Researcher: The binder covers a largely helical face of peptidyl-tRNA hydrolase, where a hydrophobic patch is bordered by polar loops.

The target sequence is MSNKEAVNTIQAILIMANDQPNPKELVMAGMTVLHQYNPASPNFVGQAEAEEFKKHWDSWIKNNMEQVVYVCNSEEDMEQIEYQANMESIPLSIFGNGEKCLVLGPFSAEDIERVTHELVEGSIQY

The starting binder, a 65-residue miniprotein with two helices, is MKRHRGNITEEEEKEIYENYQKGLKVVEYYTKKEQEYYKQGKLTEEVQKQLDKEFYESVEEAVNQ

Modelled complex:
């Protein structure tokens, strides 16, 4: 096992405080982002962007696909996180058949935490 | 920062992990289909919409088994 490379990577799943996450919905949400931001897809423009996403994707898979579940206290906070993640070019998707779930990454844990840390509660330790 | 993980049990966490493995295979399958249509010059917007639909249906089927 190599030493940790330069970047710790996670996929963050943000849920509302009153939600009970359905494991299947969490998987669907995660796959939505992976499909939308698949660096091997011919739909990517700009190879530099695809190479960066591929690095995070590959690192995330090697580190057992770490997921972090965060709890947002309000829809406004989740929308602010979505806005900031877009500004940071963090891959994201919104998933929910009646329940809102915001998925970020796979991406740098540092960058994900920068956009989430003041607006969410909790963290995951594995 | 409070430690809130939602109410995901160890059993549910394992189920999620295993279903991610199944989902990744579906991602790989549909990416290869996109590449094939692209090489043939047939990856139109209509075809992409159909592939996206099949992708989501296939993931849902895979995780419901």
């Amino acid at each position: 096992m190599s030493n940790k490379e330069a970047v710790n990577t996670i996929q963050a799943i943000l849920i509302m405080a009153n939600d009970q996450p359905n494991p299947k919905e969490l998987v669907m949400a995660g796959m939505t982002v992976l499909h939308q931001y698949n660096p091997a897809s011919p739909n990517f423009v700009g190879q530099a962007e695809a190479e960066e996403f591929k690095k995070h994707w590959d690192s995330w898979i090697k580190n057992n696909m770490e997921q972090v579940v965060y709890v947002c206290n309000s829809e406004e906070d989740m929308e602010q996180i979505e806005y900031q993640a877009n500004m940071e070019s963090i891959p994201l998707s919104i998933f929910g058949n009646g329940e809102k779930c915001l998925v970020l990454g796979p991406f740098s844990a540092e960058d994900i935490e920068r956009v989430t840390h003041e607006l969410v509660e909790g963290s995951i330790q594995y | 920062m409070k430690r809130h993980r939602g109410n995901i049990t160890e059993e549910e966490e394992k189920e999620i992990y295993e279903n991610y493995q199944k989902g990744l295979k579906v991602v790989e399958y549909y990416t290869k289909k996109e590449q094939e249509y692209y090489k043939q010059g047939k990856l139109t917007e209509e075809v992409q919409k159909q592939l996206d639909k099949e992708f989501y249906e296939s993931v849902e089927e895979a995780v419901n088994q």

Modeller: The structures and outcomes are all computed rather than measured, with each mutation's effect inferred from how a prediction model rates the interface. Each mutant is compared with the baseline, the best binder so far.

Researcher: Is binding lost with Y56L, in the binder's second helix?

Modeller: No, it's predicted to be preserved. Tyrosine rests against target T32, whereas leucine only grazes target M28, T32 and F95. Other contacts shift, some toward target Y126, with no net benefit, so the baseline stays.

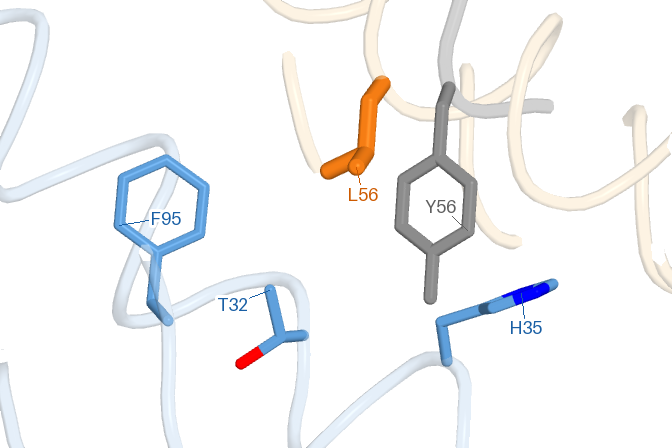
Y56L near target T32, H35 and F95, with the old side chain gray, the new one orange and target residues blue. In every panel, a dashed line is a polar contact in that particular model; the text counts only contacts that most of the models share.

Researcher: Tell me whether the F55E mutant gains or loses affinity.

Modeller: It loses a great deal of predicted affinity and is dropped. In the second helix, phenylalanine lies against target M31 and H35. With glutamate, the binder cannot be placed reliably, so its contacts are unknown. A charged group probably suits this partly hydrophobic spot poorly.

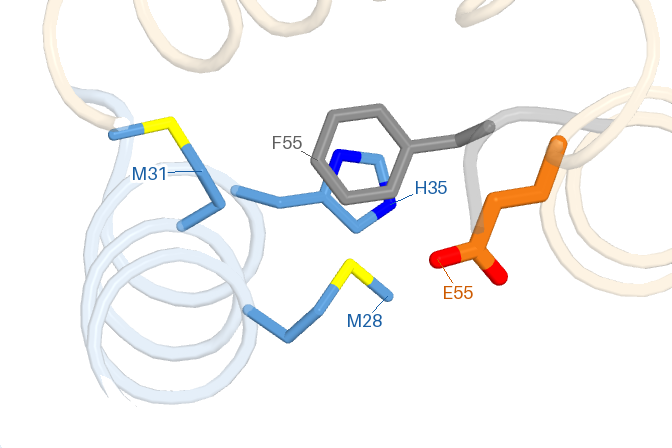
F55E overlaid on the baseline's pose, beside target M28, M31 and H35.

Researcher: Does L24M, in the first helix, leave binding intact?

Modeller: Yes, and it improves predicted binding, so this mutant becomes the baseline. Leucine only brushes target M31, L34, W57 and M65, while methionine settles against W57 and M65. Its longer, flexible chain may reach these hydrophobic partners more easily.

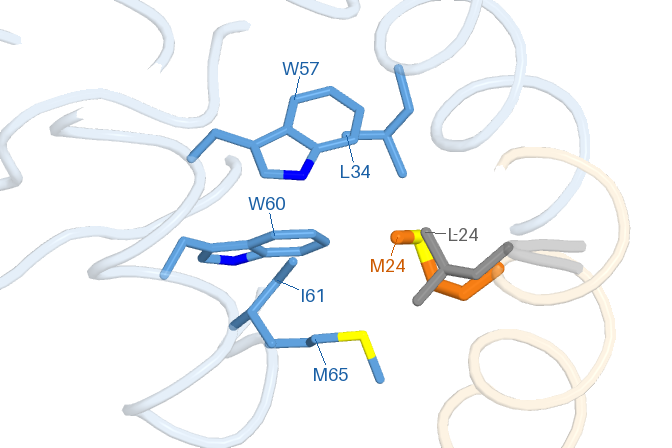
L24M among target L34, W57, W60, I61 and M65.

Researcher: Is binding lost with V27L, one helical turn further along?

Modeller: No, predicted binding strengthens, and the mutation is carried forward. Valine scarcely reaches target M31, L34, N38 and W57, whereas leucine fits against M31, L34, H35 and W57, probably filling spare space. Binder Y56 also gains a hydrogen bond to target H35.

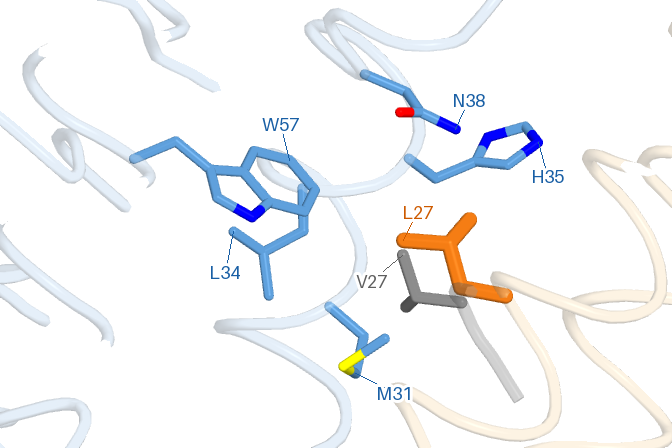
V27L with target M31, L34, H35, N38 and W57.

Researcher: Does R5Y, in the binder's N-terminal loop, gain or lose affinity?

Modeller: Neither; predicted affinity is about the same, and arginine stays. A salt bridge to target E66 gives way to a glancing contact with target S123, suggesting that the charge pair contributes little.

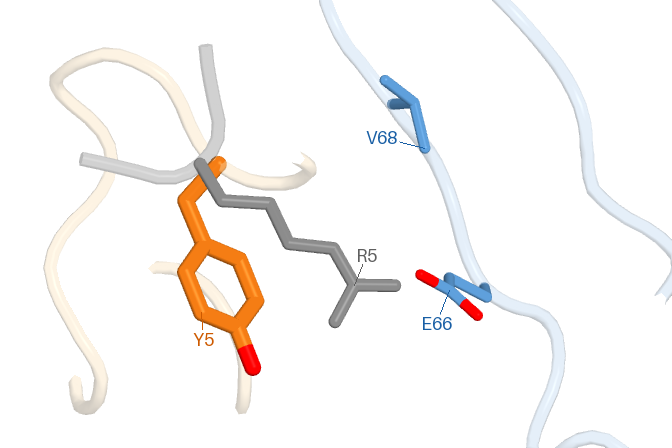
R5Y beside target E66 and V68.

Researcher: Does R3K, in the same loop, leave binding intact?

Modeller: Yes, essentially untouched in the prediction. Arginine skims target V69 and Y70, while lysine keeps the positive charge and leans on target I124. The baseline is unchanged.

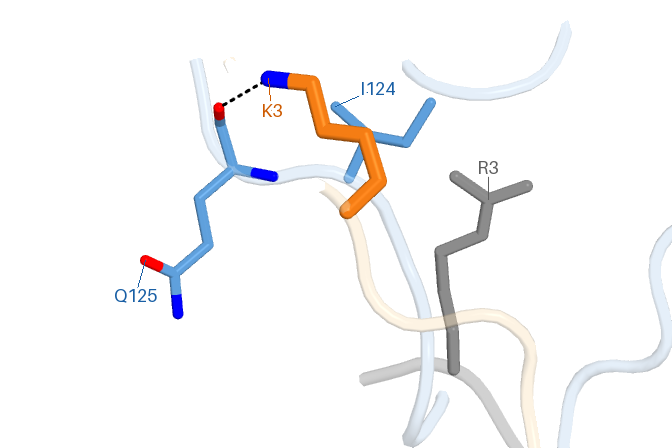
R3K near target I124 and Q125, with the old binder overlaid on the new pose.

Researcher: Is binding lost with V63F, near the end of the second helix?

Modeller: No, it's predicted to improve, and this mutant is the new baseline. Valine meets target K24, and phenylalanine keeps that contact while extending to target V27 and M28. The ring plausibly covers more hydrophobic surface, although binder Y20 loses its contacts with target G30 and M31.

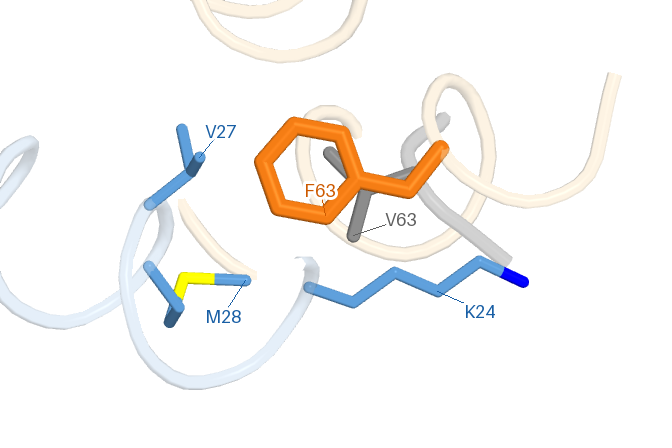
V63F against target K24, V27 and M28.

Researcher: On this baseline, tell me whether R5Y gains or loses affinity.

Modeller: Neither; computed affinity again holds level, so it isn't kept. This time tyrosine lies against target I15, V69 and V71, but exchanging the salt bridge to target E66 for hydrophobic contacts brings no advantage.

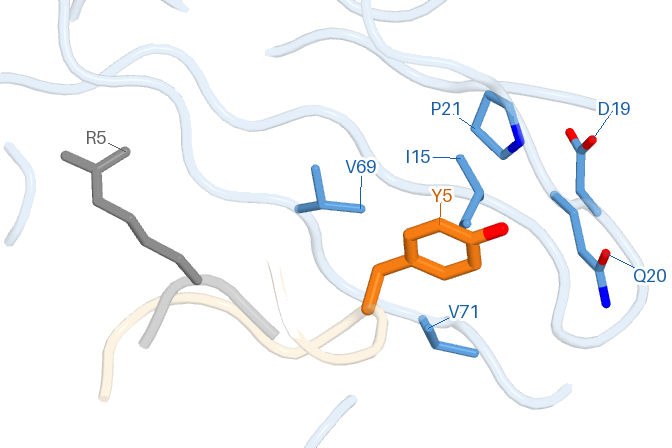
R5Y near target I15, V69 and V71, with the old binder overlaid on the new pose.

Researcher: Does D52P, in the second helix, leave binding intact?

Modeller: Yes, modelled binding is much the same. Proline still touches target H35, but the hydrogen bonds to that histidine from binder D52 and Y56 both disappear. They seem dispensable, and proline's tendency to disrupt helices shows no clear cost. The baseline keeps aspartate.

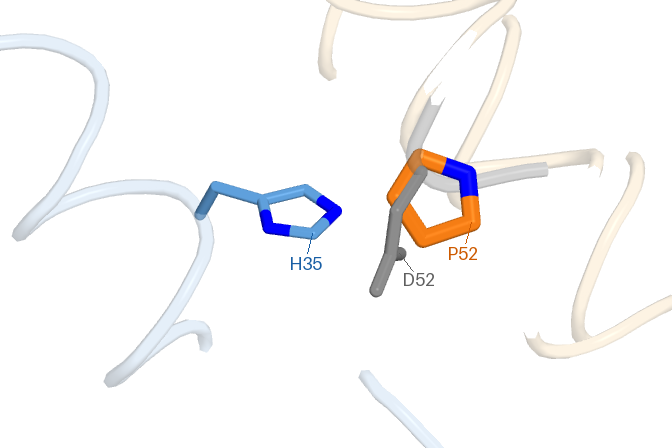
D52P beside target H35.

Researcher: Is binding lost with M24W?

Modeller: No, it's preserved in the prediction, and methionine stays. In this baseline, methionine contacts target W57. Tryptophan reaches target L34, W57, I61 and M65, while binder L27 loses contact with W57. Both side chains reach further than the original leucine, so perhaps reach matters and further bulk adds nothing.

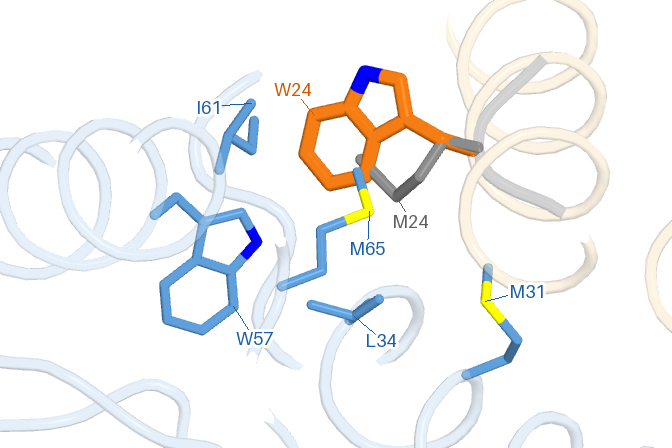
M24W among target M31, L34, W57, I61 and M65.

Researcher: Does V59F, in the second helix, gain or lose affinity?

Modeller: It loses predicted affinity by a wide margin and is set aside. Valine sits against target M28. Phenylalanine moves to target M31, and binder F55 loses its own contact with that methionine. The ring may crowd its neighbour, and a new hydrogen bond from the backbone of binder F63 to target K24 doesn't compensate.

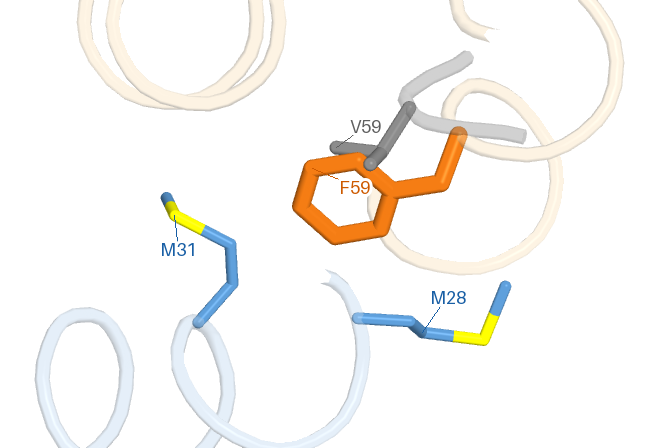
V59F with target M28 and M31.

Researcher: Does R5L leave binding intact?

Modeller: Yes, predicted binding hardly moves, and the baseline stands. Leucine gives up the salt bridge to target E66 and nestles against target I15, P21 and V69. As with tyrosine, the loop appears to accommodate either chemistry.

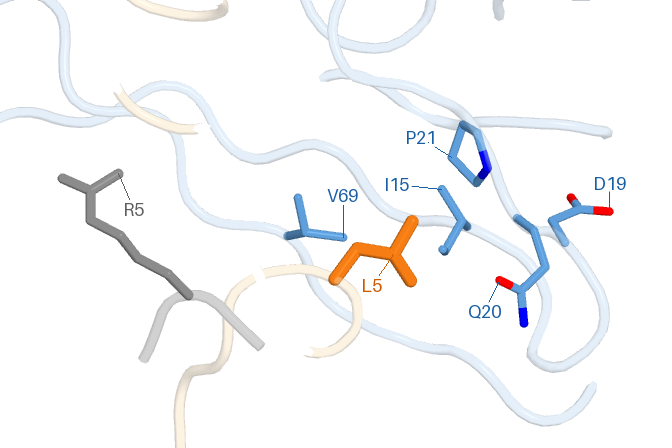
R5L near target I15, P21 and V69, with the old binder overlaid on the new pose.

Researcher: Is binding lost with N19T, in the first helix?

Modeller: No, it's expected to be preserved. Both small polar side chains contact target V27, so they seem to do the same job. Asparagine remains.

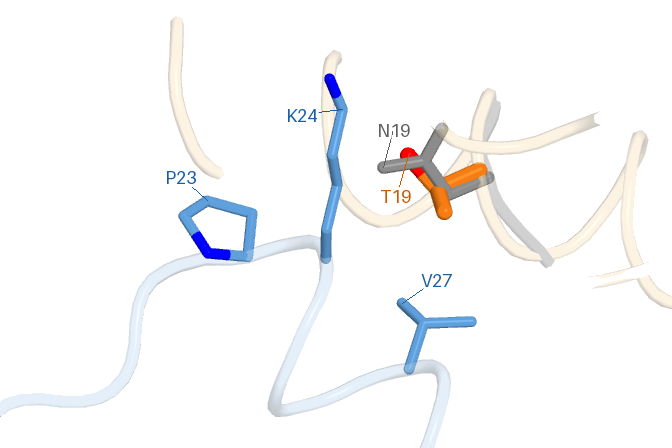
N19T beside target P23, K24 and V27.

Researcher: Tell me whether the R3N mutant gains or loses affinity.

Modeller: Neither; modelled affinity is about level, and arginine stays. In this baseline, binder R3 forms a salt bridge with target E66, whereas uncharged asparagine touches target V69. This charge pair also looks optional.

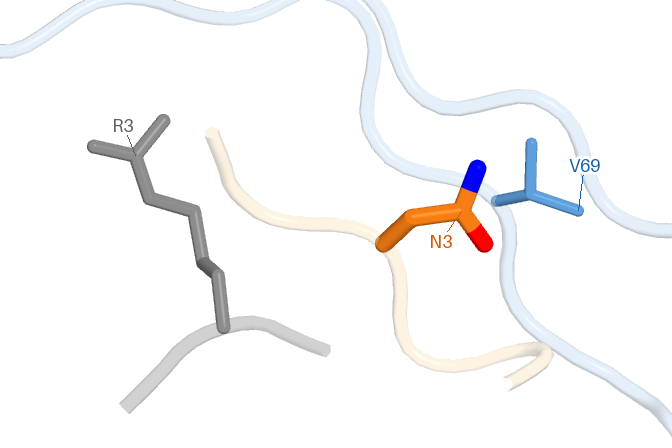
R3N near target V69, with the old binder overlaid on the new pose.

Researcher: Does Y17Q, in the first helix, leave binding intact?

Modeller: Yes, it's predicted to be essentially untouched. Tyrosine lies across target N64 and M65. Glutamine still touches N64 and hydrogen bonds to the backbone of both, perhaps making up for the missing ring. It isn't carried forward.

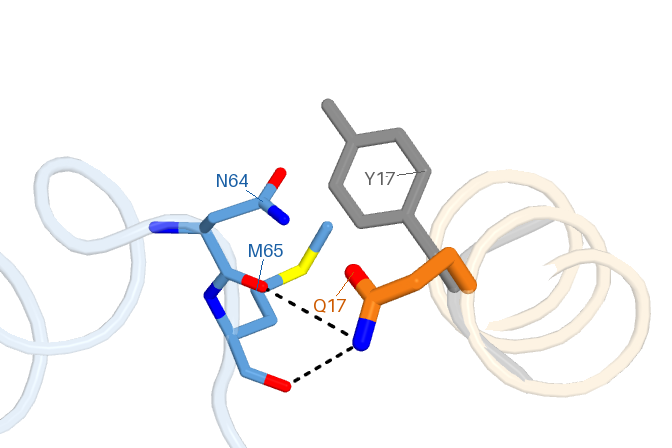
Y17Q with target N64 and M65.

Researcher: Is binding lost with I16V, next door?

Modeller: No, computed binding holds, and so does the baseline. Valine is one carbon smaller than isoleucine but keeps the contacts with target P23, V27 and Q67.

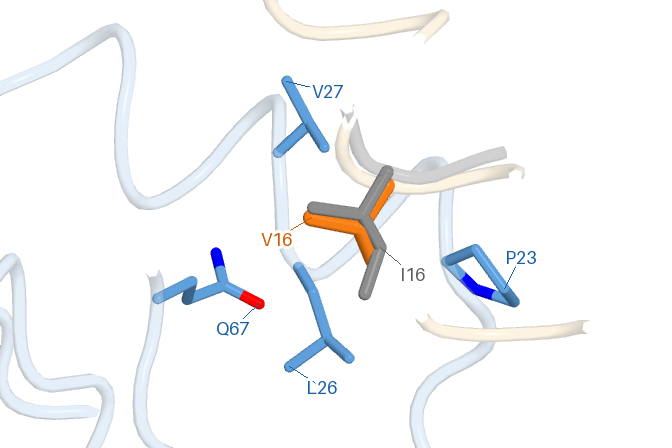
I16V among target P23, L26, V27 and Q67.

Researcher: Does E12D, early in the first helix, gain or lose affinity?

Modeller: Neither, by prediction, so glutamate stays. The shorter aspartate retains the contact with target P23 but loses target Y126. That contact also vanishes in several other mutants that fare like the baseline, so it probably matters little.

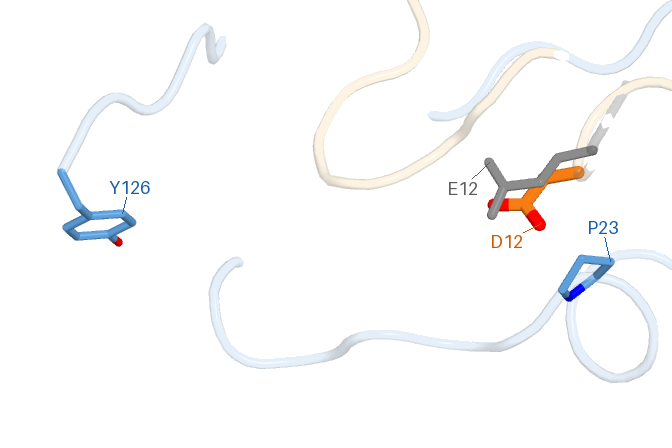
E12D beside target P23 and Y126.

Researcher: Does K2E, in the N-terminal loop, leave binding intact?

Modeller: Yes, predicted binding is about the same, and the mutation isn't adopted. Lysine has no lasting contact with the target, and glutamate only grazes target Y70, which may be why reversing the charge makes so little difference.

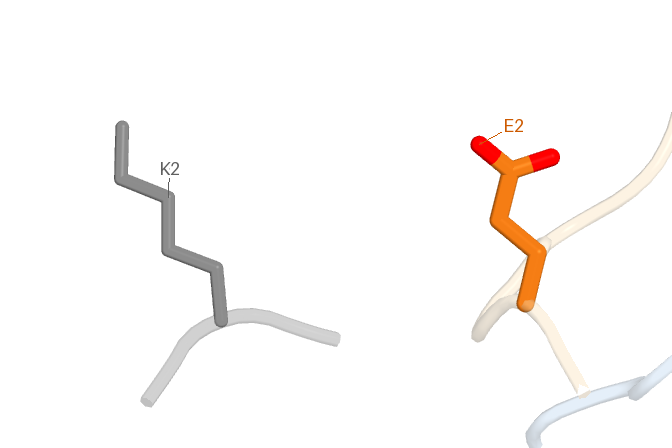
K2E with the old binder overlaid on the new pose and no target residue close enough to draw.

Researcher: Which design is best overall?

Modeller: The one carrying L24M+V27L+V63F, whose interface is confidently modelled and whose predicted binding is far better than the starting binder's.

Its sequence is MKRHRGNITEEEEKEIYENYQKGMKVLEYYTKKEQEYYKQGKLTEEVQKQLDKEFYESVEEAFNQ

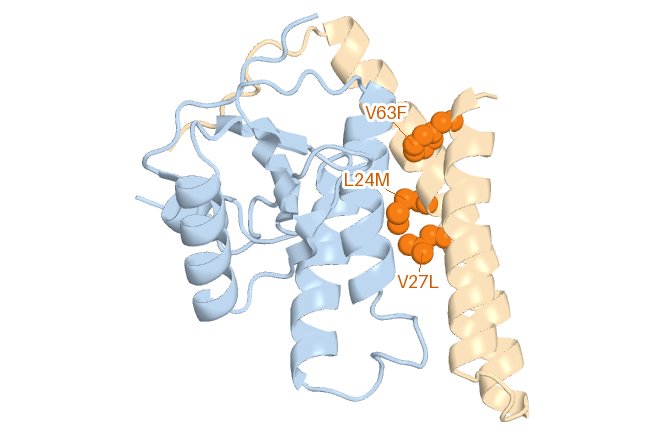
The whole final complex, with the target pale blue, the binder pale orange and the side chains changed by L24M+V27L+V63F as orange spheres.

Researcher: What does this target want from a binder?

Modeller: The predictions favor hydrophobic side chains sized to fit its helical face. On the binder's first helix, that means methionine at 24 to reach target W57, with tryptophan doing about as well, and leucine at 27 against target M31, L34, H35 and W57. On the second, they favor phenylalanine at 55 over target M31 and H35, compact valine at 59 by target M28, and phenylalanine at 63 across target K24, V27 and M28.

Binder Y20 hydrogen bonds to target Q11 and Q67, and binder T31, E34, Q35 and Q48 to the target loop from N38 to N43, though no mutant tests their importance. The mutations in the binder's N-terminal loop and at 12, 16, 17, 19, 52 and 56 make little predicted difference. The changes to avoid are a negative charge in place of the ring at binder position 55 and a bulky ring at 59.